Nanobody recognition of the immunity protein Imm1

The target was immunity protein Imm1 of Actinokineospora iranica, or possibly one domain of it: MTTIKAFYREDGPDEGVTISTDAEAAALLGRVHADSVAFDCPLLVQMYVEGESPRATPEFGVGVDGDHGVLSYSGRGWKGLWASHNGADDDGDSIEYYYMGNGTPFPANCRIPYDDLVKAVQEFLLDGDRPASVTWQKIT

The starting binder was a 114-residue nanobody: QVQLVETGGGLVQPGGSLRLSCTASGFTVSEKYMTWYRQAPGKQRELVAVINPNTGRANYTDSVRGRFTISRDNTKNMVYLQMNSLKPEDTAVYYCNVIYGSSWGQGTQVTVSS

Structure prediction before any mutation:
Amino acid sequence: MTTIKAFYREDGPDEGVTISTDAEAAALLGRVHADSVAFDCPLLVQMYVEGESPRATPEFGVGVDGDHGVLSYSGRGWKGLWASHNGADDDGDSIEYYYMGNGTPFPANCRIPYDDLVKAVQEFLLDGDRPASVTWQKIT
Amino acid sequence: QVQLVETGGGLVQPGGSLRLSCTASGFTVSEKYMTWYRQAPGKQRELVAVINPNTGRANYTDSVRGRFTISRDNTKNMVYLQMNSLKPEDTAVYYCNVIYGSSWGQGTQVTVSS
């Protein structure tokens, strides 16, 4: 098990959250989910492996939009930026997820169920590698 | 550079009304989830109202729903908060921002005295 540092807001008690357990991972995503529903806003969480240097840590993005969301991954041995894939064709549409007030576009076919986001974060907690339960597509 | 200037605060009796204004520069209001936050003395800043840039629909916390209305004027790059039926519990410094943004104005003081 690694320790994760997660960020999605700067203006309150959640200015970076340390996650060490599956329960803590689920609780953080539950809070992001509640915020996303309450304000009808897709939100993006950025996650890093605590104790690794900024240049060595993978960057794991978790977007939450109600009962669905998106994932992004870069780092370890995975060259480029990767995102979740739901099996649909790319239709050219995108959905923006907001990190610290800035929208990040994801192709519409990145959208997967919320429960798959929770599972992926719990897999990332194990070793910081790209979650194997997710089907991935290369964005860059 | 992002700048946010809040105005329109003041002293008001319970049941009164105020209209807050926010002038934004360094970004385009129509492209962002614009919000109002408030911070009472000794408390964390809390988000109370949000306007969706794509639909123009607003969402509120339960404590202000039905009493506060967020709106925007995209041509002036401004955001507003109409506050009605004010209560002593609404006493706070009010700030506008993008949702969960890191750049803050000085805010505007709202005081509801009984």

Residues are numbered sequentially along each chain, without an antibody numbering scheme. All structures and binding effects described here were computed, and none was measured.

The site on the target comprised helical Asp35 and Phe39, the stretch from Asp40 to Leu43, a loop bearing Tyr8 to Glu10, and the region around Tyr98 and Gly101. The binder's Leu47, Val50, Asn59 and Thr61 gathered around target Phe39, while its Tyr33 and Asn52 hydrogen-bonded to Asp40. Its CDR3 loop reached target Gly101 on one side and Tyr8 to Glu10 on the other. Each candidate was made from the working design, the best found up to that point, and compared with it.

Relative to the starting design, Y33I/G101S/S102Q made the predicted interaction much weaker. In CDR1, Tyr33 had hydrogen-bonded to the backbone of target Asp40 and lain against Cys41, Pro42 and Tyr98. Isoleucine has neither its reach nor its hydroxyl. The CDR3 substitutions enlarged Gly101, which only grazed the target, and Ser102, which touched target Glu10. No reliable complex emerged, and the three effects could not be separated.

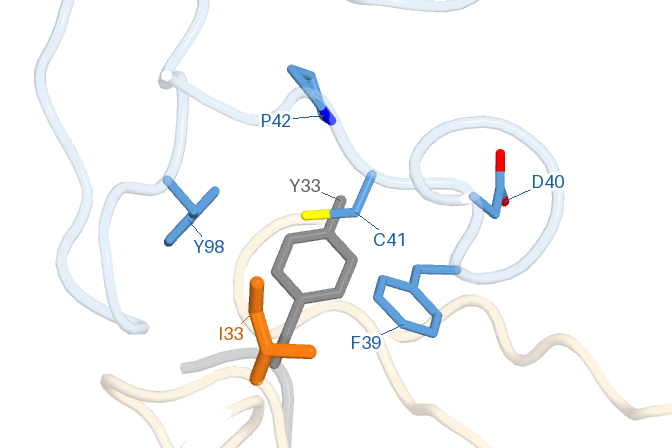
Y33I is shown with target Phe39, Asp40, Cys41, Pro42 and Tyr98, with the old side chain gray, the new one orange and target residues blue. Dashes in these pictures mark polar contacts in a single prediction; a bond that most other predictions lack is treated as absent in the text.

I99L/S102T was predicted to make the binder hold the target far less tightly. Binder Ile99 had rested on target Cys41 and shared a backbone hydrogen bond with target Gly101. Leucine is the same size but branches farther from the main chain, which may have disturbed this strand-like pairing. Thr102 added a methyl group where serine had met target Glu10. With no dependable pose to inspect, the cause remained uncertain.

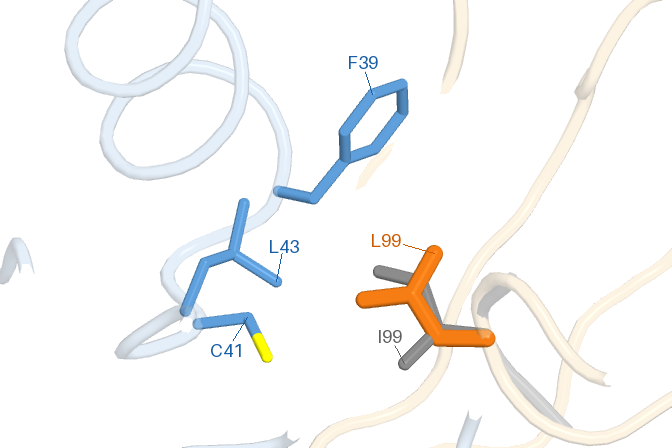
I99L is shown with target Phe39, Cys41 and Leu43.

In the E31S/A58L/S102T variant, predicted recognition of the target was better. Thr102 lay against target Met100, a plausible partner for its methyl group, whereas serine had touched Glu10. Binder Asn52 gained a hydrogen bond to the Asp40 backbone, and binder Trp104 gained one to Glu10. Position 31 only brushed target Tyr98 before and after, and position 58 made no lasting contact, although removing a glutamate may have suited this acidic site. All three substitutions entered the working design. The tolerance of Thr102 here cast suspicion on I99L in the preceding candidate.

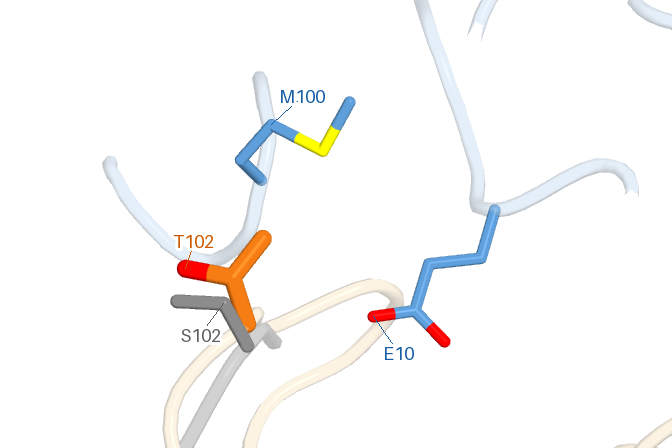
S102T is shown with target Glu10 and Met100.

With S31A/Y100T/G101A, the binder was expected to bind far worse, and its position on the target became uncertain. Binder Tyr100 had packed against target Tyr8, Arg9 and Leu43 and hydrogen-bonded to Asp35. Threonine keeps a hydroxyl but is probably too short to span those residues. Binder positions 31 and 101 had made only glancing contacts, though replacing glycine could also have restricted the CDR3 backbone.

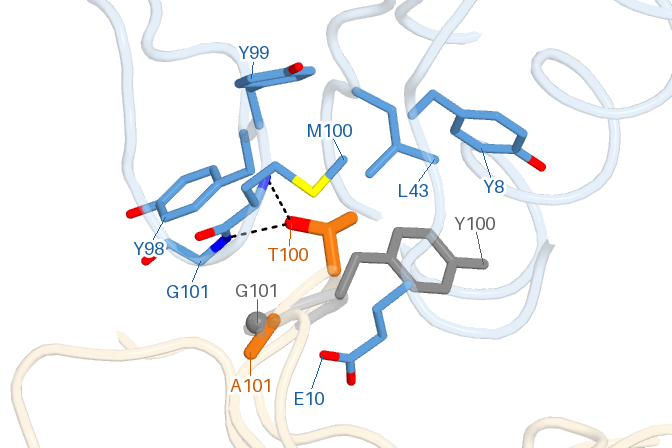
Y100T/G101A is shown with target Tyr8, Glu10, Leu43 and Tyr98 through Gly101.

Compared with the working design, Y33W/N59D/G101Y greatly weakened the modelled interaction and left no credible pose. Tryptophan retained an aromatic ring at position 33 but could hardly reproduce the geometry of tyrosine's bond to target Asp40. In CDR2, Asp59 put a negative charge where asparagine had touched target Phe39, next to the acidic Asp40. Tyrosine at binder position 101 introduced a large ring where there had been no side chain. Any of these could have contributed.

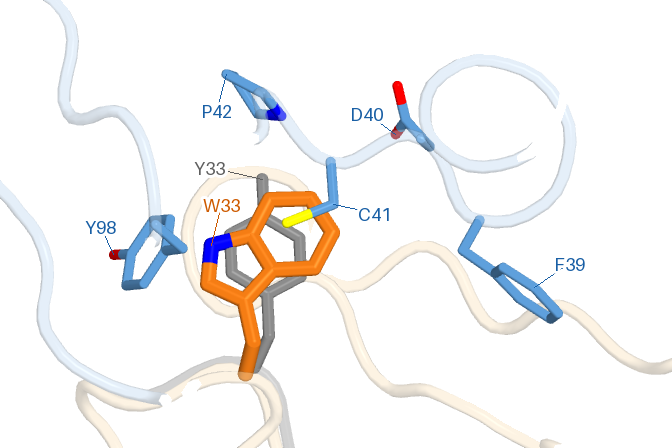
Y33W, laid onto the earlier design's pose, is shown with target Phe39, Asp40, Cys41, Pro42 and Tyr98.

Y33S/Y100W/T102K gave a binder predicted to attach much less firmly. Two contacting tyrosines were altered at once: Ser33 was probably too small to cover target Cys41 and Tyr98, while Trp100 may have been too broad for the space among Tyr8, Arg9 and Leu43. Lysine replaced the threonine that had touched target Met100. The complex could not be modelled with confidence, so these explanations remained inferences.

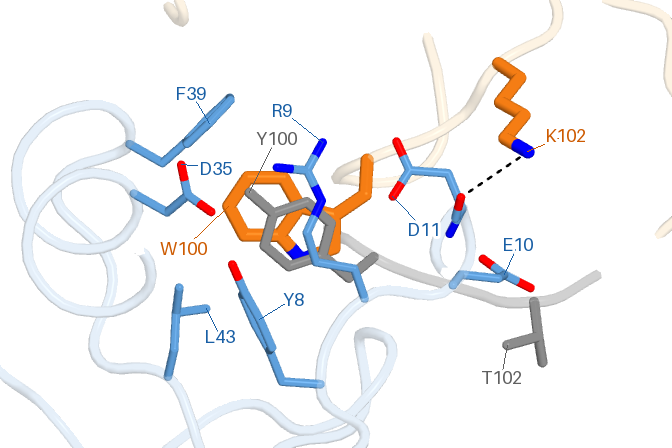
Y100W/T102K is shown with target Tyr8 through Asp11, Asp35, Phe39 and Leu43.

For V98L/Y100L, computed recognition was far poorer, with no settled binding position. Binder Val98 had sat against target Gly101, where the absence of a side chain allows a close approach that the longer leucine might have obstructed. Leu100 kept a nonpolar side chain but gave up both the flat ring and the hydrogen bond to target Asp35. Hydrophobic character alone was apparently insufficient at one or both positions.

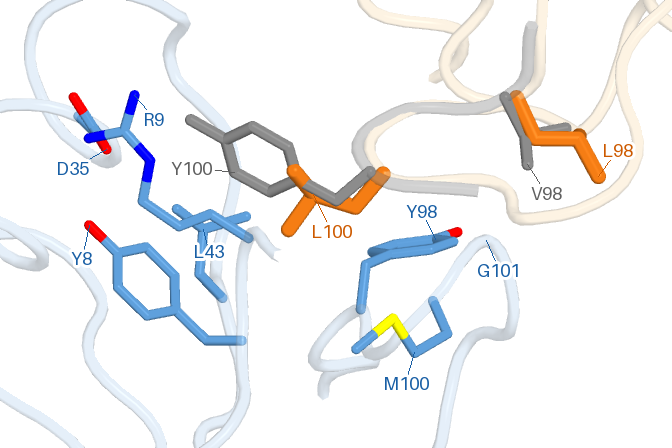
V98L/Y100L is shown with target Tyr8, Arg9, Asp35, Leu43, Tyr98, Met100 and Gly101.

When N59I/Y100F was introduced, the binder was predicted to bind better. Ile59 kept asparagine's contact with target Phe39 and extended it to Asp40, offering a nonpolar surface to the aromatic ring. Phe100 gave up the hydrogen bond to Asp35 but packed against that residue and Phe39, while still touching Tyr8, Arg9 and Leu43. The ring therefore seemed to matter more than the hydroxyl.

Elsewhere in the binder, Lys32 gained a hydrogen bond to target Asn102, Tyr33 packed against Asp40, and Ile99 reached Phe39. Binder Thr61 lost its contact with Phe39, and Trp104 its bond to Glu10. Both substitutions were carried forward, their individual contributions unknown.

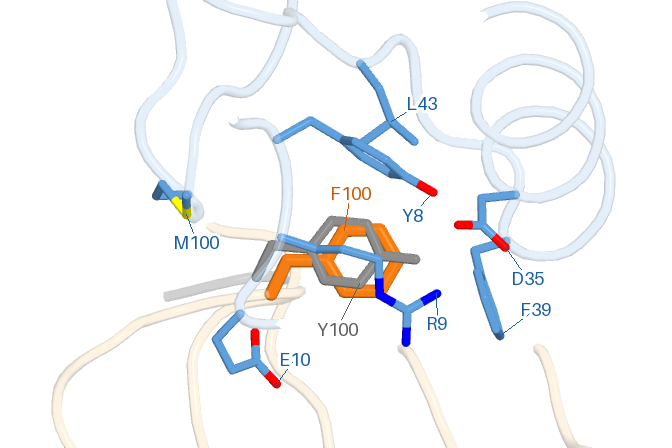
Y100F is shown with target Tyr8, Arg9, Glu10, Asp35, Phe39, Leu43 and Met100.

Against this new working design, N52D/R57T made the predicted interaction much weaker. Both CDR2 residues had engaged target Asp40, Asn52 through hydrogen bonds to its side chain and backbone, and Arg57 through a salt bridge. The substitutions replaced a hydrogen-bond donor with a like charge and removed the opposite charge. Repulsion was a reasonable explanation, although no trustworthy pose was available to confirm it.

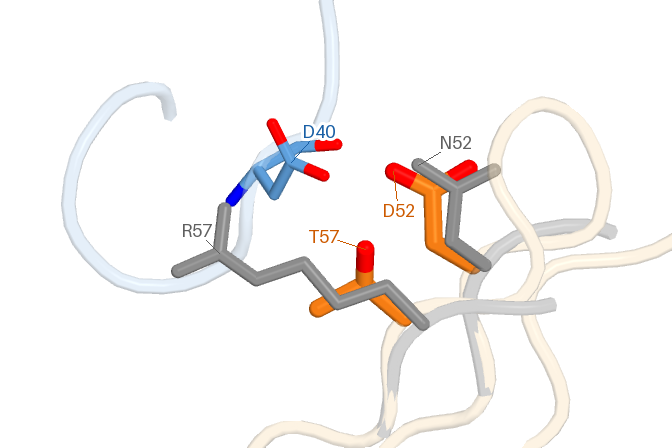
N52D/R57T, laid onto the earlier design's pose, is shown with target Asp40.

K32Y/N54K/T102P was predicted to make the binder grip the target more tightly. Like the lysine before it, Tyr32 hydrogen-bonded to target Asn102, but it also packed against that residue and Gly101, so its ring plausibly added useful surface. Lys54 made no persistent contact, where asparagine had grazed target Tyr98. Pro102 exchanged threonine's contact with Met100 for one with Glu10 and may have stiffened CDR3. The three were kept together, with none tested alone.

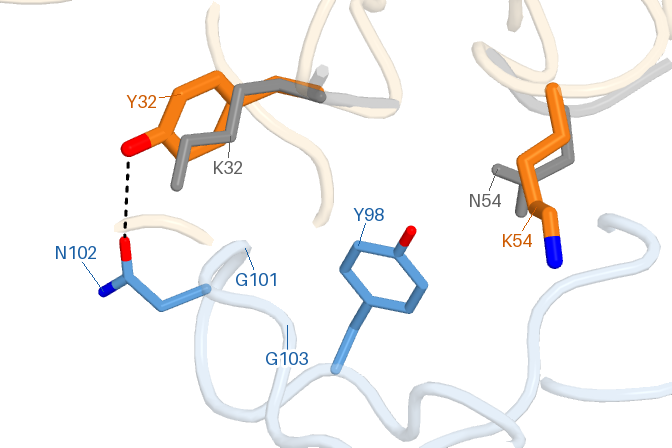
K32Y/N54K is shown with target Tyr98, Gly101, Asn102 and Gly103.

In the Y32G/Y33R/I99T variant, modelled recognition was much poorer and no convincing complex formed. Glycine removed the ring just placed against target Gly101 and Asn102. Arginine might seem a natural partner for Asp40, but Tyr33 had bonded to that residue's backbone and packed against Cys41 and Tyr98, a role poorly suited to a flexible, charged chain. Thr99 preserved isoleucine's branching but offered less nonpolar surface to target Phe39 and Cys41.

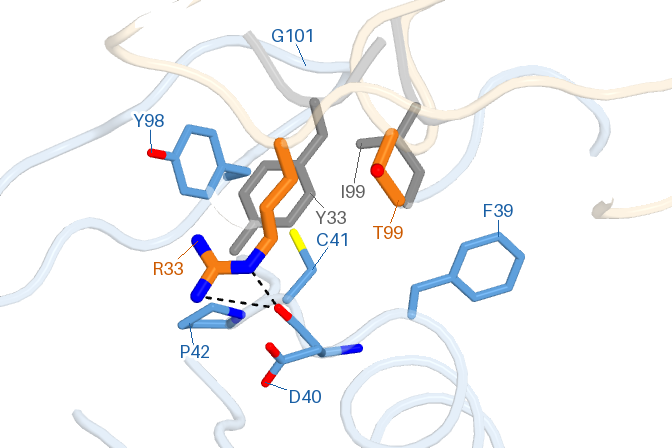
Y33R/I99T is shown with target Phe39 through Pro42, Tyr98 and Gly101.

With F100W/G101R in place, the binder was expected to bind far worse. Phe100 by then touched target Arg9, Asp11, Asp35, Phe39 and Leu43, and its backbone hydrogen-bonded to that of Glu10. A larger ring may have upset this fit. Arginine replaced a glycine that skimmed target Glu10, Asp11 and Met100, yet the prospect of pairing with those acids yielded no reliable pose.

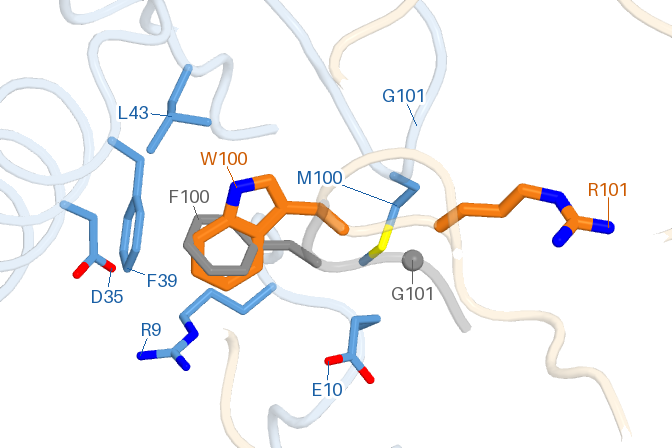
F100W/G101R is shown with target Arg9, Glu10, Asp35, Phe39, Leu43, Met100 and Gly101.

Relative to the working design, F100T/P102F sharply weakened the computed interaction, leaving the binder's placement unresolved. Threonine again removed the ring from position 100, while phenylalanine replaced the compact proline beside target Glu10. A ring two residues along evidently did not compensate, and may have been disruptive itself.

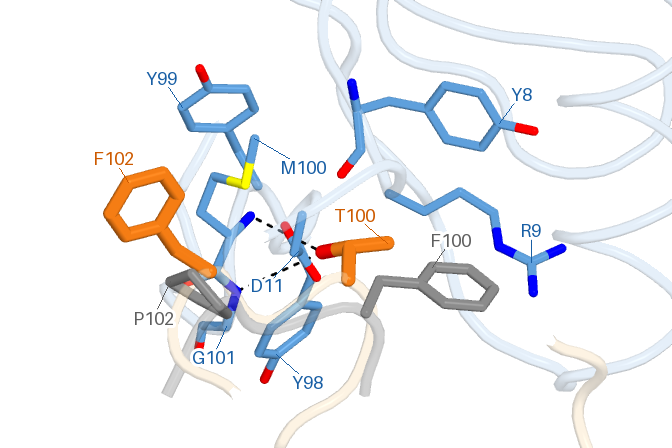
F100T/P102F is shown with target Tyr8, Arg9, Asp11 and Tyr98 through Gly101.

I59P/V98T left the binder with a much looser predicted hold, although a pose was retained. Pro59 still touched target Phe39 but lost isoleucine's contact with Asp40, and binder Asn52 lost its hydrogen bond to Asp40. Proline, lacking a backbone NH, may have distorted the CDR2 strand. Thr98, similar to valine in shape but polar, only skimmed target Met100 and Gly101, where valine had packed against the glycine.

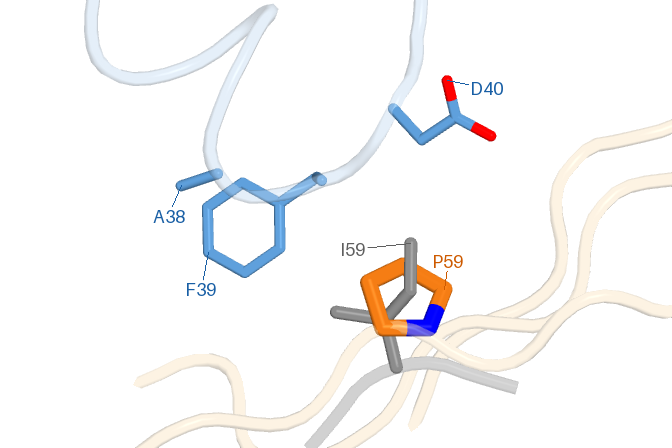
I59P is shown with target Ala38, Phe39 and Asp40.

For Y33F/N52T/R57Y, predicted recognition was far poorer, again without a dependable pose. All three substitutions affected polar contacts with target Asp40. Phe33 lacked the hydroxyl that presumably bonded to its backbone, Thr52 had less reach than asparagine, and Tyr57 could not form a salt bridge. Their combined loss probably left Asp40 without adequate partners.

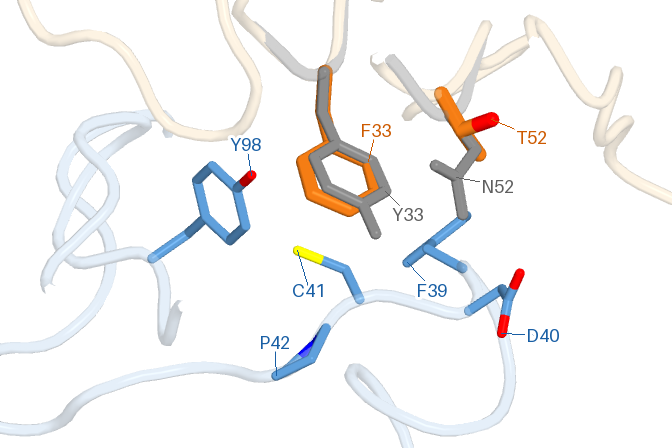
Y33F/N52T, laid onto the earlier design's pose, is shown with target Phe39, Asp40, Cys41, Pro42 and Tyr98.

The best design overall carried E31S/K32Y/N54K/A58L/N59I/Y100F/S102P and was predicted, with a confidently modelled interface, to bind far better than the start. Its sequence was: QVQLVETGGGLVQPGGSLRLSCTASGFTVSSYYMTWYRQAPGKQRELVAVINPKTGRLIYTDSVRGRFTISRDNTKNMVYLQMNSLKPEDTAVYYCNVIFGPSWGQGTQVTVSS

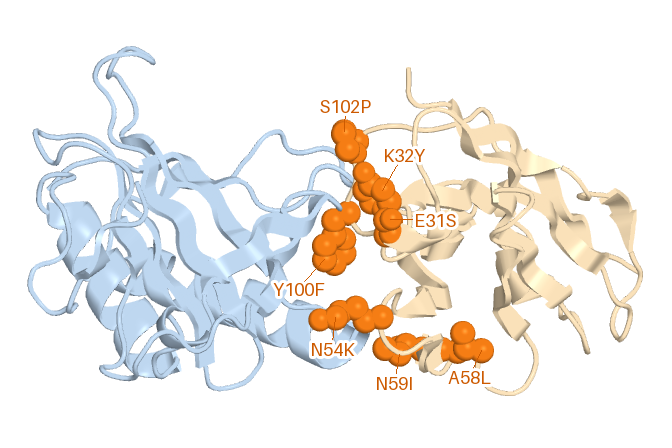
The final complex is shown with the target pale blue, the binder pale orange and side chains that differ from the start as orange spheres.

The predictions favored a nonpolar surround for target Phe39, supplied by binder Leu47, Val50, Ile59, Ile99 and Phe100, and polar partners for target Asp40, supplied by Tyr33, Asn52 and Arg57. They favored a single aromatic ring at binder position 100, and compact, branched, nonpolar residues at 98 and 99 against target Gly101 and Cys41. At the margins, binder Tyr32 met target Asn102, Pro102 met Glu10, and framework Tyr37 and Trp104 met Asp11.

The predictions argued against replacing binder Tyr33 or Gly101, placing negative charge near target Asp40, putting proline at binder position 59, or using tryptophan or a nonaromatic residue at 100. Because every candidate combined substitutions, these preferences were inferred from patterns across candidates, and none was established for a single residue.